Mutating a minibinder against an HxlR family transcriptional regulator

The target was an HxlR family transcriptional regulator from Pseudomonadota: MGQGEIEVTAAASADGPGRLSANHRHQPNWSFDPQCPVRDVLDRIGDKWSTLILVTLANGPHRFSAVQRAIPDISKRMLTQTFRDLERDGLIARTVFPTKPPSVEYCLTPLGETLLEPLTVLVRWADRSHTAIRNARLAYDGTS

The starting binder: SEESEEERKEKRKRRYFRIIARIARRILKRRGLSEEEIEKVLKEGREELEKSDFEASSPLDLLRGLGMLLEKAEKYQ

Co-folded model of the target and the binder:
Amino acid sequence: MGQGEIEVTAAASADGPGRLSANHRHQPNWSFDPQCPVRDVLDRIGDKWSTLILVTLANGPHRFSAVQRAIPDISKRMLTQTFRDLERDGLIARTVFPTKPPSVEYCLTPLGETLLEPLTVLVRWADRSHTAIRNARLAYDGTS
Amino acid sequence: SEESEEERKEKRKRRYFRIIARIARRILKRRGLSEEEIEKVLKEGREELEKSDFEASSPLDLLRGLGMLLEKAEKYQ
């Protein structure tokens, strides 16, 4: 079974205070609950704009317009909505500074920063696999 | 212009490396690497970047550079 990318032995770290089930540490949980947190995360970060915004903010806090300049093909409406979604998930934070007029900056939260490492692994895989994926797509399209 | 395009590229590479190095330090400290091991990773990564034609032209290039540093760290873990 070559499923090394999903090592559920780290489930011991999911046993926070008040959760005392040792059974979670000895076996993977294969229950495919529709409210599974893995599925929720994949739905959120699979969005086209969320990853680009998170990576942009990895460089430090940004004003709205600075993020838009870094991602010039995003609309203001889409950027606003994606900021709200990321803030709701606790991945970014908005800070209002007492300037005149008030200024607003967006930054990664500590939770958001922890997401960068898994994202680098995905990008590395995508870069290594790009040619194979493109060739498979061409072959499929040529026989359909 | 007094500054050549080659000089501008080198400035962008140095700035780019400072950003990914700052992020990598935080990650590698959480992984438990020593300060000495972190500095070796960063030195190796800087040398690789200096040899490459890599350009920081999009936000995703930060993930590529950061991933390169984290890969180099694997031998210290």
């Amino acid at each position: 079974m070559g499923q090394g990318e999903i090592e559920v032995t780290a489930a011991a770290s999911a046993d926070g205070p008040g959760r005392l089930s040792a059974n979670h540490r000895h076996q993977p949980n294969w229950s495919f609950d529709p409210q599974c947190p893995v599925r929720d995360v994949l739905d959120r970060i699979g969005d086209k704009w969320s990853t680009l915004i998170l990576v942009t903010l990895a460089n430090g806090p940004h004003r709205f317009s600075a993020v838009q300049r870094a991602i010039p093909d995003i609309s203001k409406r889409m950027l606003t909505q994606t900021f709200r979604d990321l803030e709701r998930d606790g991945l970014i934070a908005r800070t209002v500074f007492p300037t005149k007029p008030p200024s607003v900056e967006y930054c990664l939260t500590p939770l958001g920063e922890t997401l960068l490492e898994p994202l680098t692994v995905l990008v590395r895989w995508a870069d290594r696999s790009h040619t194979a994926i493109r060739n498979a797509r061409l072959a499929y399209d040529g026989t359909s | 212009s007094e500054e050549s395009e080659e000089e501008r590229k080198e400035k962008r590479k140095r700035r780019y490396f400072r950003i990914i190095a700052r992020i990598a330090r935080r990650i590698l400290k959480r992984r438990g690497l020593s300060e000495e091991e972190i500095e070796k990773v960063l030195k190796e990564g800087r040398e690789e970047l200096e040899k490459s034609d890599f350009e920081a032209s999009s936000p995703l290039d930060l993930l590529r550079g950061l991933g390169m540093l984290l890969e180099k760290a694997e031998k210290y873990q």

Every structure and binding outcome here came from prediction, and nothing was measured.

The first variant combined R26→K in the binder's helix 1 with L66→Y and E74→L in helix 3, and predicted affinity fell. K26 kept the salt bridge to target E113, Y66 lay against target T120 as leucine had, and position 74 made no lasting contact either way. Binder P59 lost target V55, but no single mutation could be blamed. The starting design remained the incumbent.

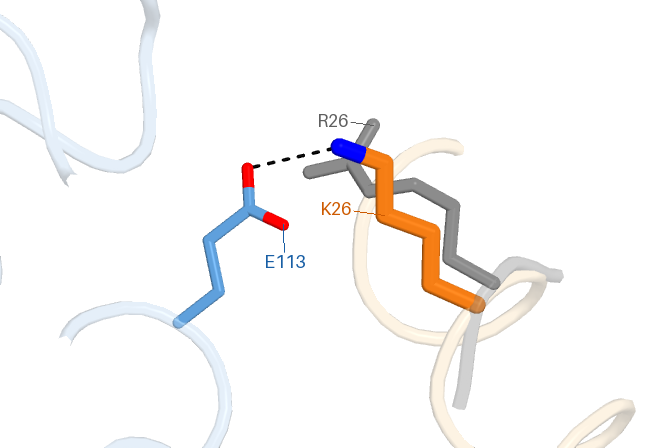
R26→K beside target E113, with the old side chain gray, the new one orange and the target blue. These views use one predicted model apiece and draw its polar contacts as dashes; the text follows the consensus of the predictions, so the two can differ.

R31→K, in helix 1, was computed to be favorable and became the incumbent. Lysine preserved the salt bridge to target E117, and binder L70 now also rested against that glutamate. The shorter cation may have let the neighboring helix settle closer.

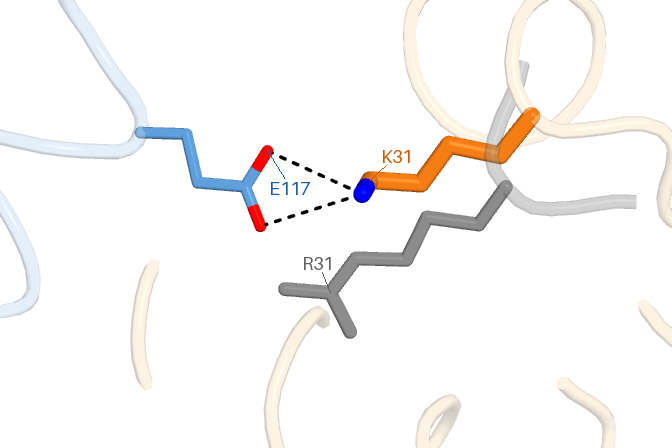
R31→K with target E117.

With R22→K and I27→V, both in helix 1, predicted affinity rose, and the pair was carried forward. K22 retained arginine's hydrogen bonds to target N59, including its backbone, and also packed against it. V27 gave up a marginal contact with target E117, while binder R26 and R30 lost contacts with target E113. The closer fit at N59 may have outweighed those losses, though neither mutation was tested alone.

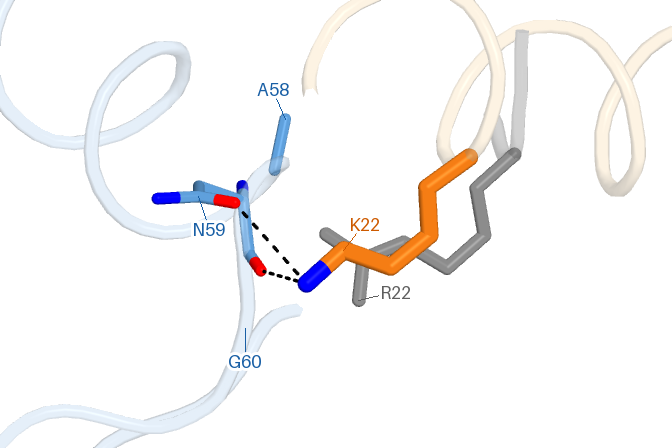
R22→K with target A58, N59 and G60.

A24→G left predicted affinity essentially unchanged and was not kept. Neither residue at this helix 1 position engaged the target, and new contacts from binder R26 to target E113 and binder L70 to target T120 brought no clear benefit.

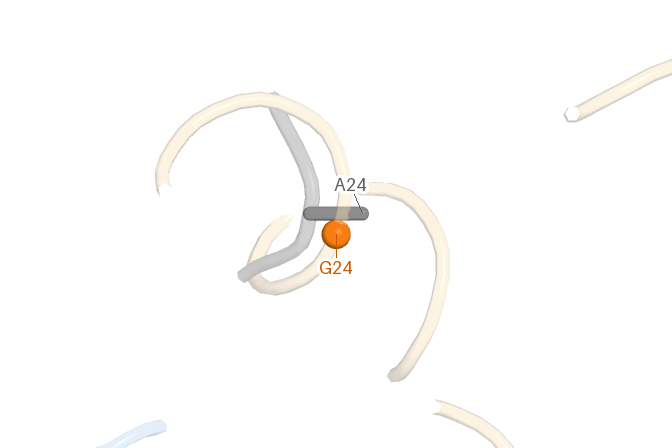
A24→G, with no target residue near enough to draw.

The variant carrying F17→I, K43→R and G65→M, one in each helix, was expected to be a much weaker binder and was dropped. None of these positions held the target before or after. Yet binder K22 lost its hydrogen bonds to target N59 and binder L70 left target E117, although binder E74 gained a salt bridge to target R124. Altered packing within the binder may have shifted its helices.

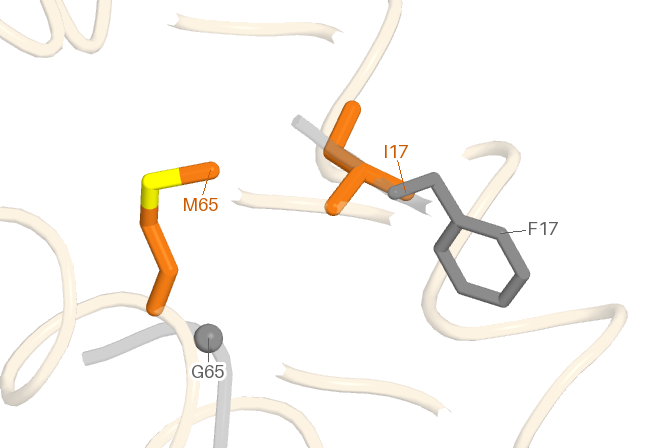
F17→I and G65→M, with no target residue near enough to draw.

Predicted affinity fell sharply with K22→R and L66→E, so the incumbent stood. R22 still hydrogen-bonded to target N59 but no longer packed against it, and E66 replaced a nonpolar contact with target T120 by a hydrogen bond. A carboxylate there may cost more to desolvate than that bond repays, though the arginine could share the blame.

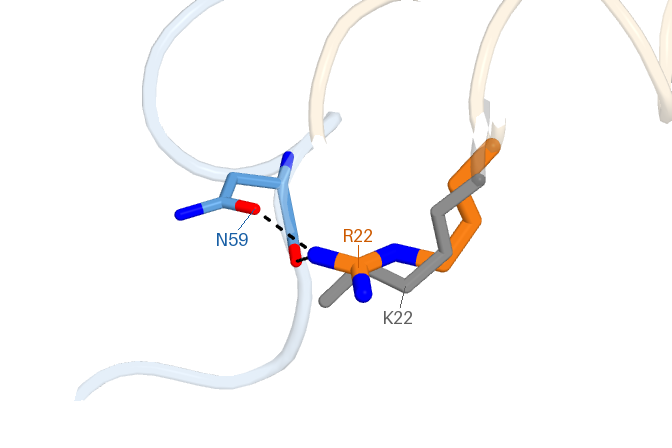
K22→R with target N59.

A21→M in helix 1, together with L62→I and L63→Y in helix 3, was computed to be strongly favorable and gave a new incumbent. M21 made no stable target contact, and I62 sat on target V55 as leucine had. Y63 kept leucine's contacts with target V55, L119, T120 and V123 but also reached T51, packing against it and hydrogen-bonding to its backbone. A ring with a polar tip plausibly suits this largely nonpolar pocket with a backbone partner at its far end. Nearby, binder L60 moved from target L52 to V123, P59 met target A70, and L70 met target T120.

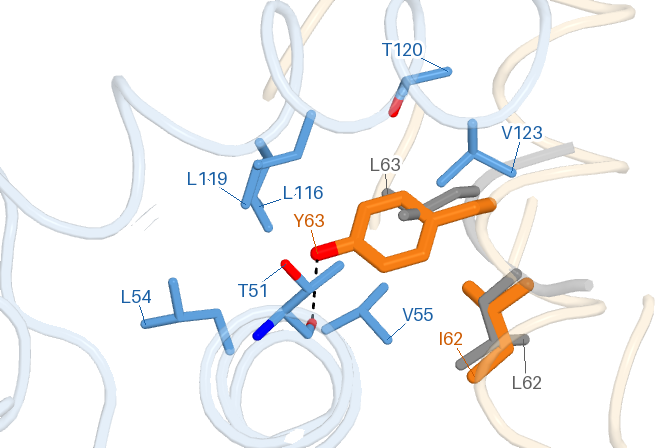
L63→Y and L62→I with target T51, L54, V55, L116, L119, T120 and V123.

The helix 3 mutations L60→E, G67→S and L70→I lowered predicted affinity and were discarded. E60 abandoned target V123 and only grazed L52. S67 brushed target T120 and R124 as glycine had, and I70 stayed on T120. Putting a charge beside nonpolar residues seemed the likeliest cost.

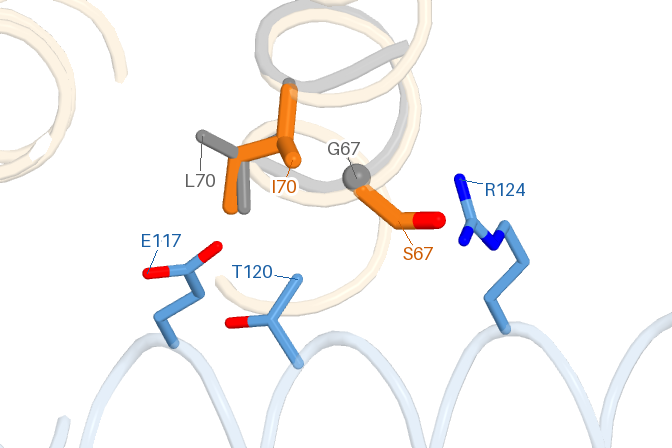
L70→I and G67→S with target E117, T120 and R124.

K31→S, L66→V and E71→N produced a large drop in predicted affinity and were rejected. S31 lost the salt bridge and packing with target E117, while N71, in helix 3, reduced a salt bridge with target R124 to a hydrogen bond. V66 sat more firmly on target T120, but binder K22 let go of target N59. Removing complementary charges from both helices probably contributed.

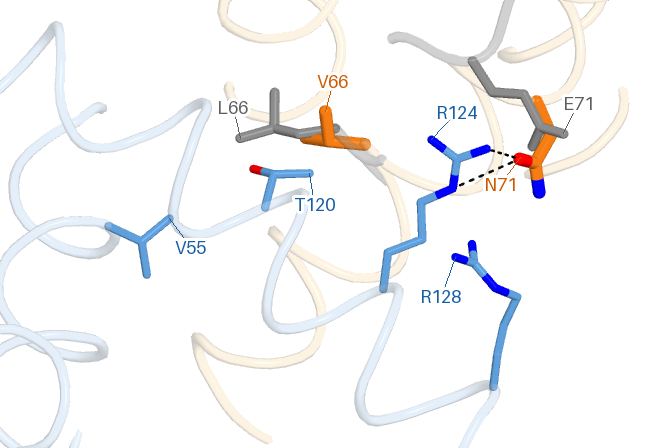
E71→N and L66→V with target V55, T120, R124 and R128.

On its own, L66→F was computed to be strongly unfavorable, leaving the incumbent in place. Leucine had only skimmed target V55 and T120, whereas phenylalanine pressed on T120. Binder Y63 gained target L116, and R30 swapped packing on target T114 for a salt bridge to E113, but K22 lost its packing and a hydrogen bond at target N59. The ring may have disturbed the seating of helix 1.

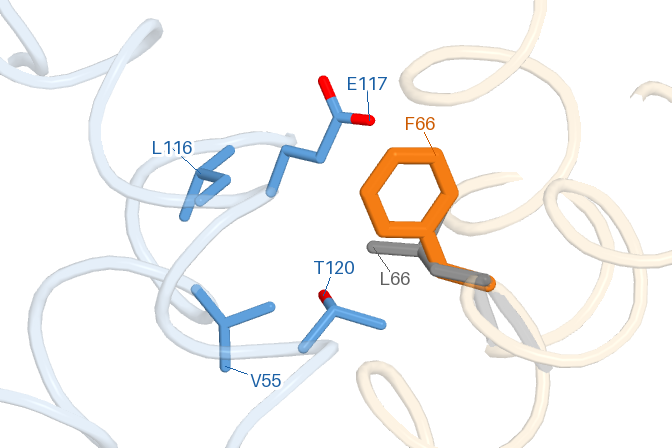
L66→F with target V55, L116, E117 and T120.

With R30→G, K31→S and L70→D, the design was expected to be a far weaker binder and was set aside. The original residues had contacted target T114, E117 and T120, respectively. The variant could not be placed reliably, so its contacts were unknown. Removing cations and adding an anion near the acidic E117 could have been responsible.

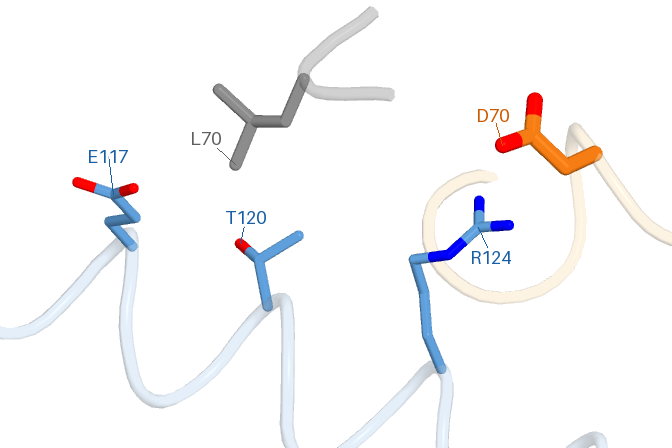
L70→D, laid onto the earlier design's pose, with target E117, T120 and R124.

Y63→V alone made predicted affinity fall steeply, and tyrosine stayed. Valine still touched target V55, T120 and V123 but lost L119 and T51, including the backbone hydrogen bond. Binder P59 and L60 slid back to target V55 and L52, and L70 left target T120. This isolated position 63 as important, apparently because a short side chain could not span the pocket.

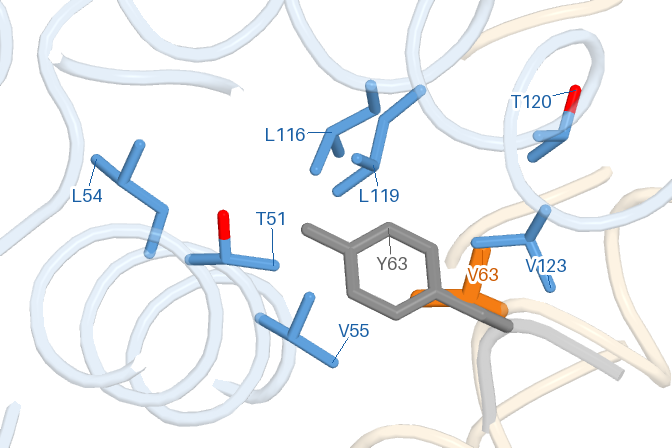
Y63→V with target T51, L54, V55, L116, L119, T120 and V123.

A24→G, Y63→L and K75→R were together computed to be unfavorable and were not adopted. Position 24 and position 75, near the end of helix 3, stayed clear of the target. L63 held target V55, L119, T120 and V123 but missed T51, and binder K22 loosened on target N59. Nonpolar packing alone seemed not to replace tyrosine.

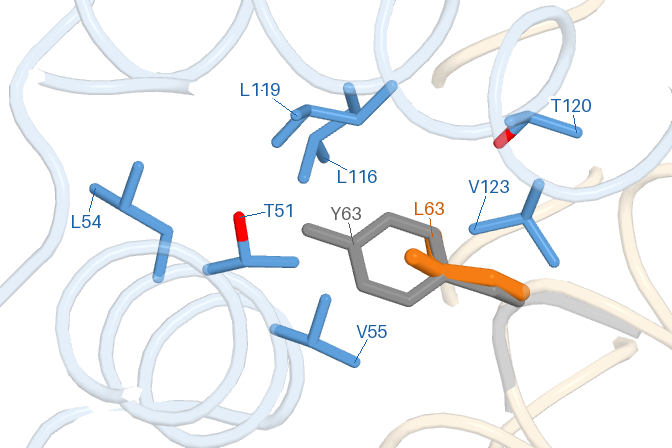
Y63→L with target T51, L54, V55, L116, L119, T120 and V123.

Pairing Y63→L with the loop mutation E55→Q also gave a design expected to be a weaker binder, and the incumbent held. Binder position 55 had no persistent target contact in either form. L63 lost target T51 and, this time, T120, while binder K22 again loosened on target N59. A similar decline with different accompanying mutations pointed to the missing tyrosine.

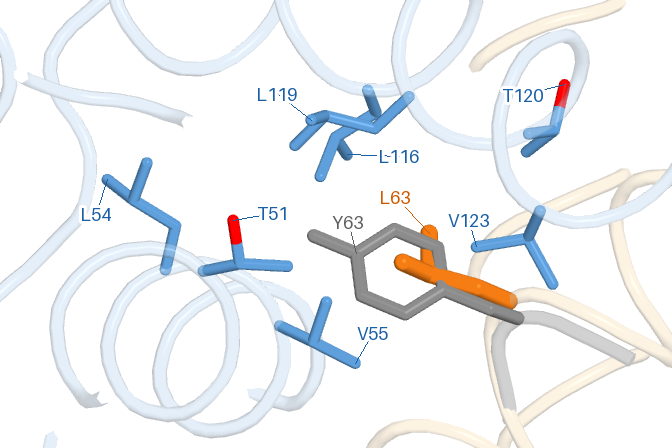
Y63→L with target T51, L54, V55, L116, L119, T120 and V123.

P59→L and I62→A, early in helix 3, cut predicted affinity severely and were not retained. Proline had rested on target A70 and isoleucine on target V55, and no trustworthy pose emerged without them. Alanine may have left a gap, or leucine may have altered the start of the helix.

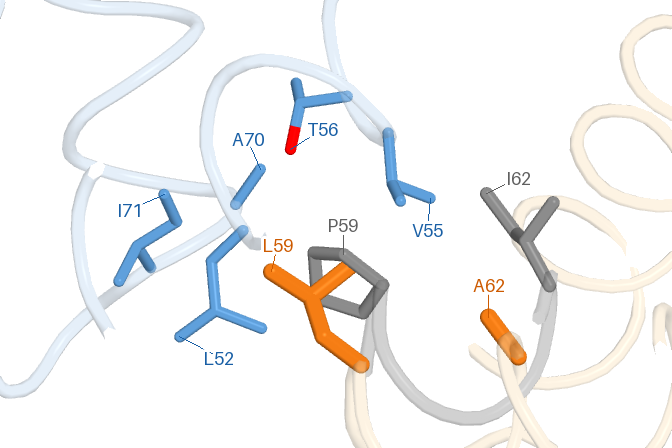
P59→L and I62→A with target L52, V55, T56, A70 and I71.

The combination R30→H, L60→V and Y63→I was computed to be highly unfavorable and was dropped. H30 lost target T114, and V60 left target V123 for a glancing contact with L52. I63 kept the pocket's other contacts but missed target T51. Shortened reach at all three positions probably mattered, though their shares could not be separated.

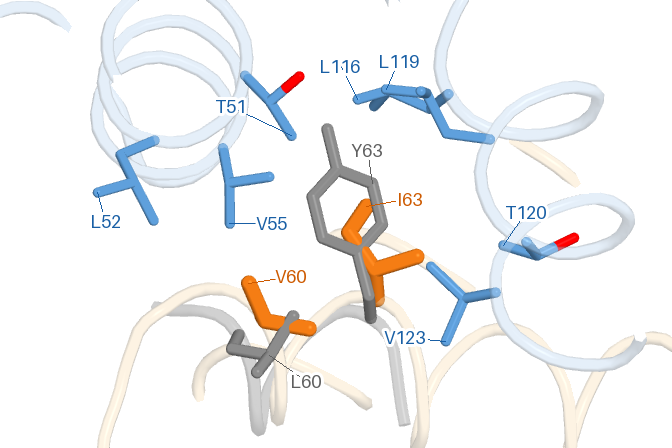
Y63→I and L60→V with target T51, L52, V55, L116, L119, T120 and V123.

Predicted affinity fell a long way with R30→L, L60→V and L66→Q, and the incumbent stayed. L30 left target T114 and scarcely reached E113, while V60 only grazed target L52 and V123. Q66 packed against target T120, but binder K22 again loosened on target N59. Weaker contacts on both helices could explain the decline.

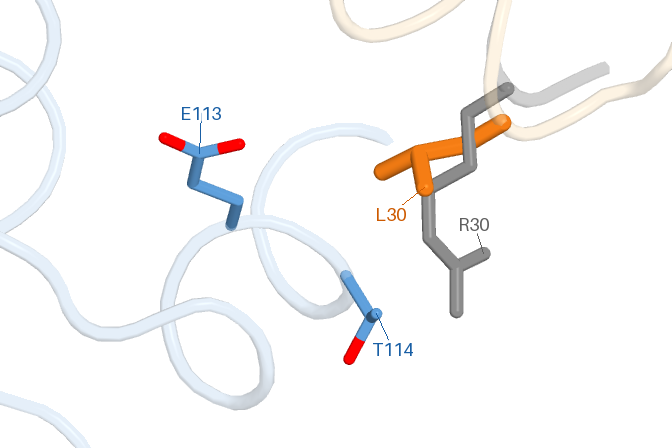
R30→L with target E113 and T114.

The best design overall carried A21→M, R22→K, I27→V, R31→K, L62→I and L63→Y, and was expected to be a much stronger binder than the start, with a confidently predicted interface: SEESEEERKEKRKRRYFRIIMKIARRVLKRKGLSEEEIEKVLKEGREELEKSDFEASSPLDIYRGLGMLLEKAEKYQ

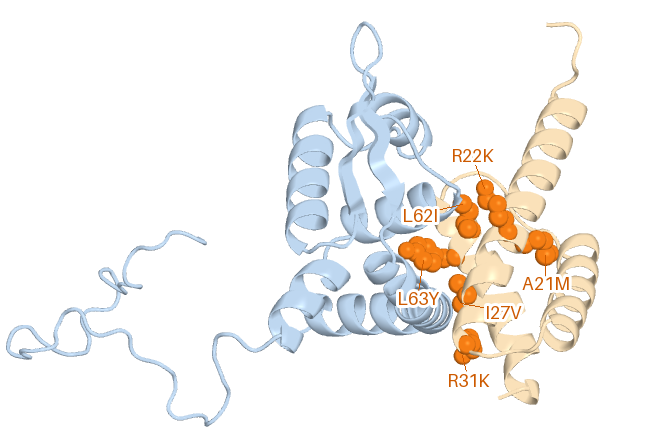
The final complex, with the target pale blue, the binder pale orange and side chains that differ from the start as orange spheres.

The predictions favored tyrosine at binder position 63, spanning target V55, L119, T120 and V123 and hydrogen-bonding to the backbone of T51. Around it, they favored nonpolar side chains: binder P59 on target A70, L60 on V123, I62 on V55 and L70 on T120. In helix 1, binder I19 and I23 packed against target N59 and A58, and K22 both packed against and hydrogen-bonded to N59. Complementary charges completed the site, with binder R26 and K31 facing target E113 and E117, R30 lying against T114, and binder R64 and E71 facing target D127 and R124.

The predictions argued against shorter aliphatic residues at binder position 63 and against replacing L66, whose light contact fared better than any variant's alternative. Acidic residues at 60, 66 or 70 and loss of the charges at 30, 31 or 71 also looked unfavorable, although these were only tried alongside other mutations.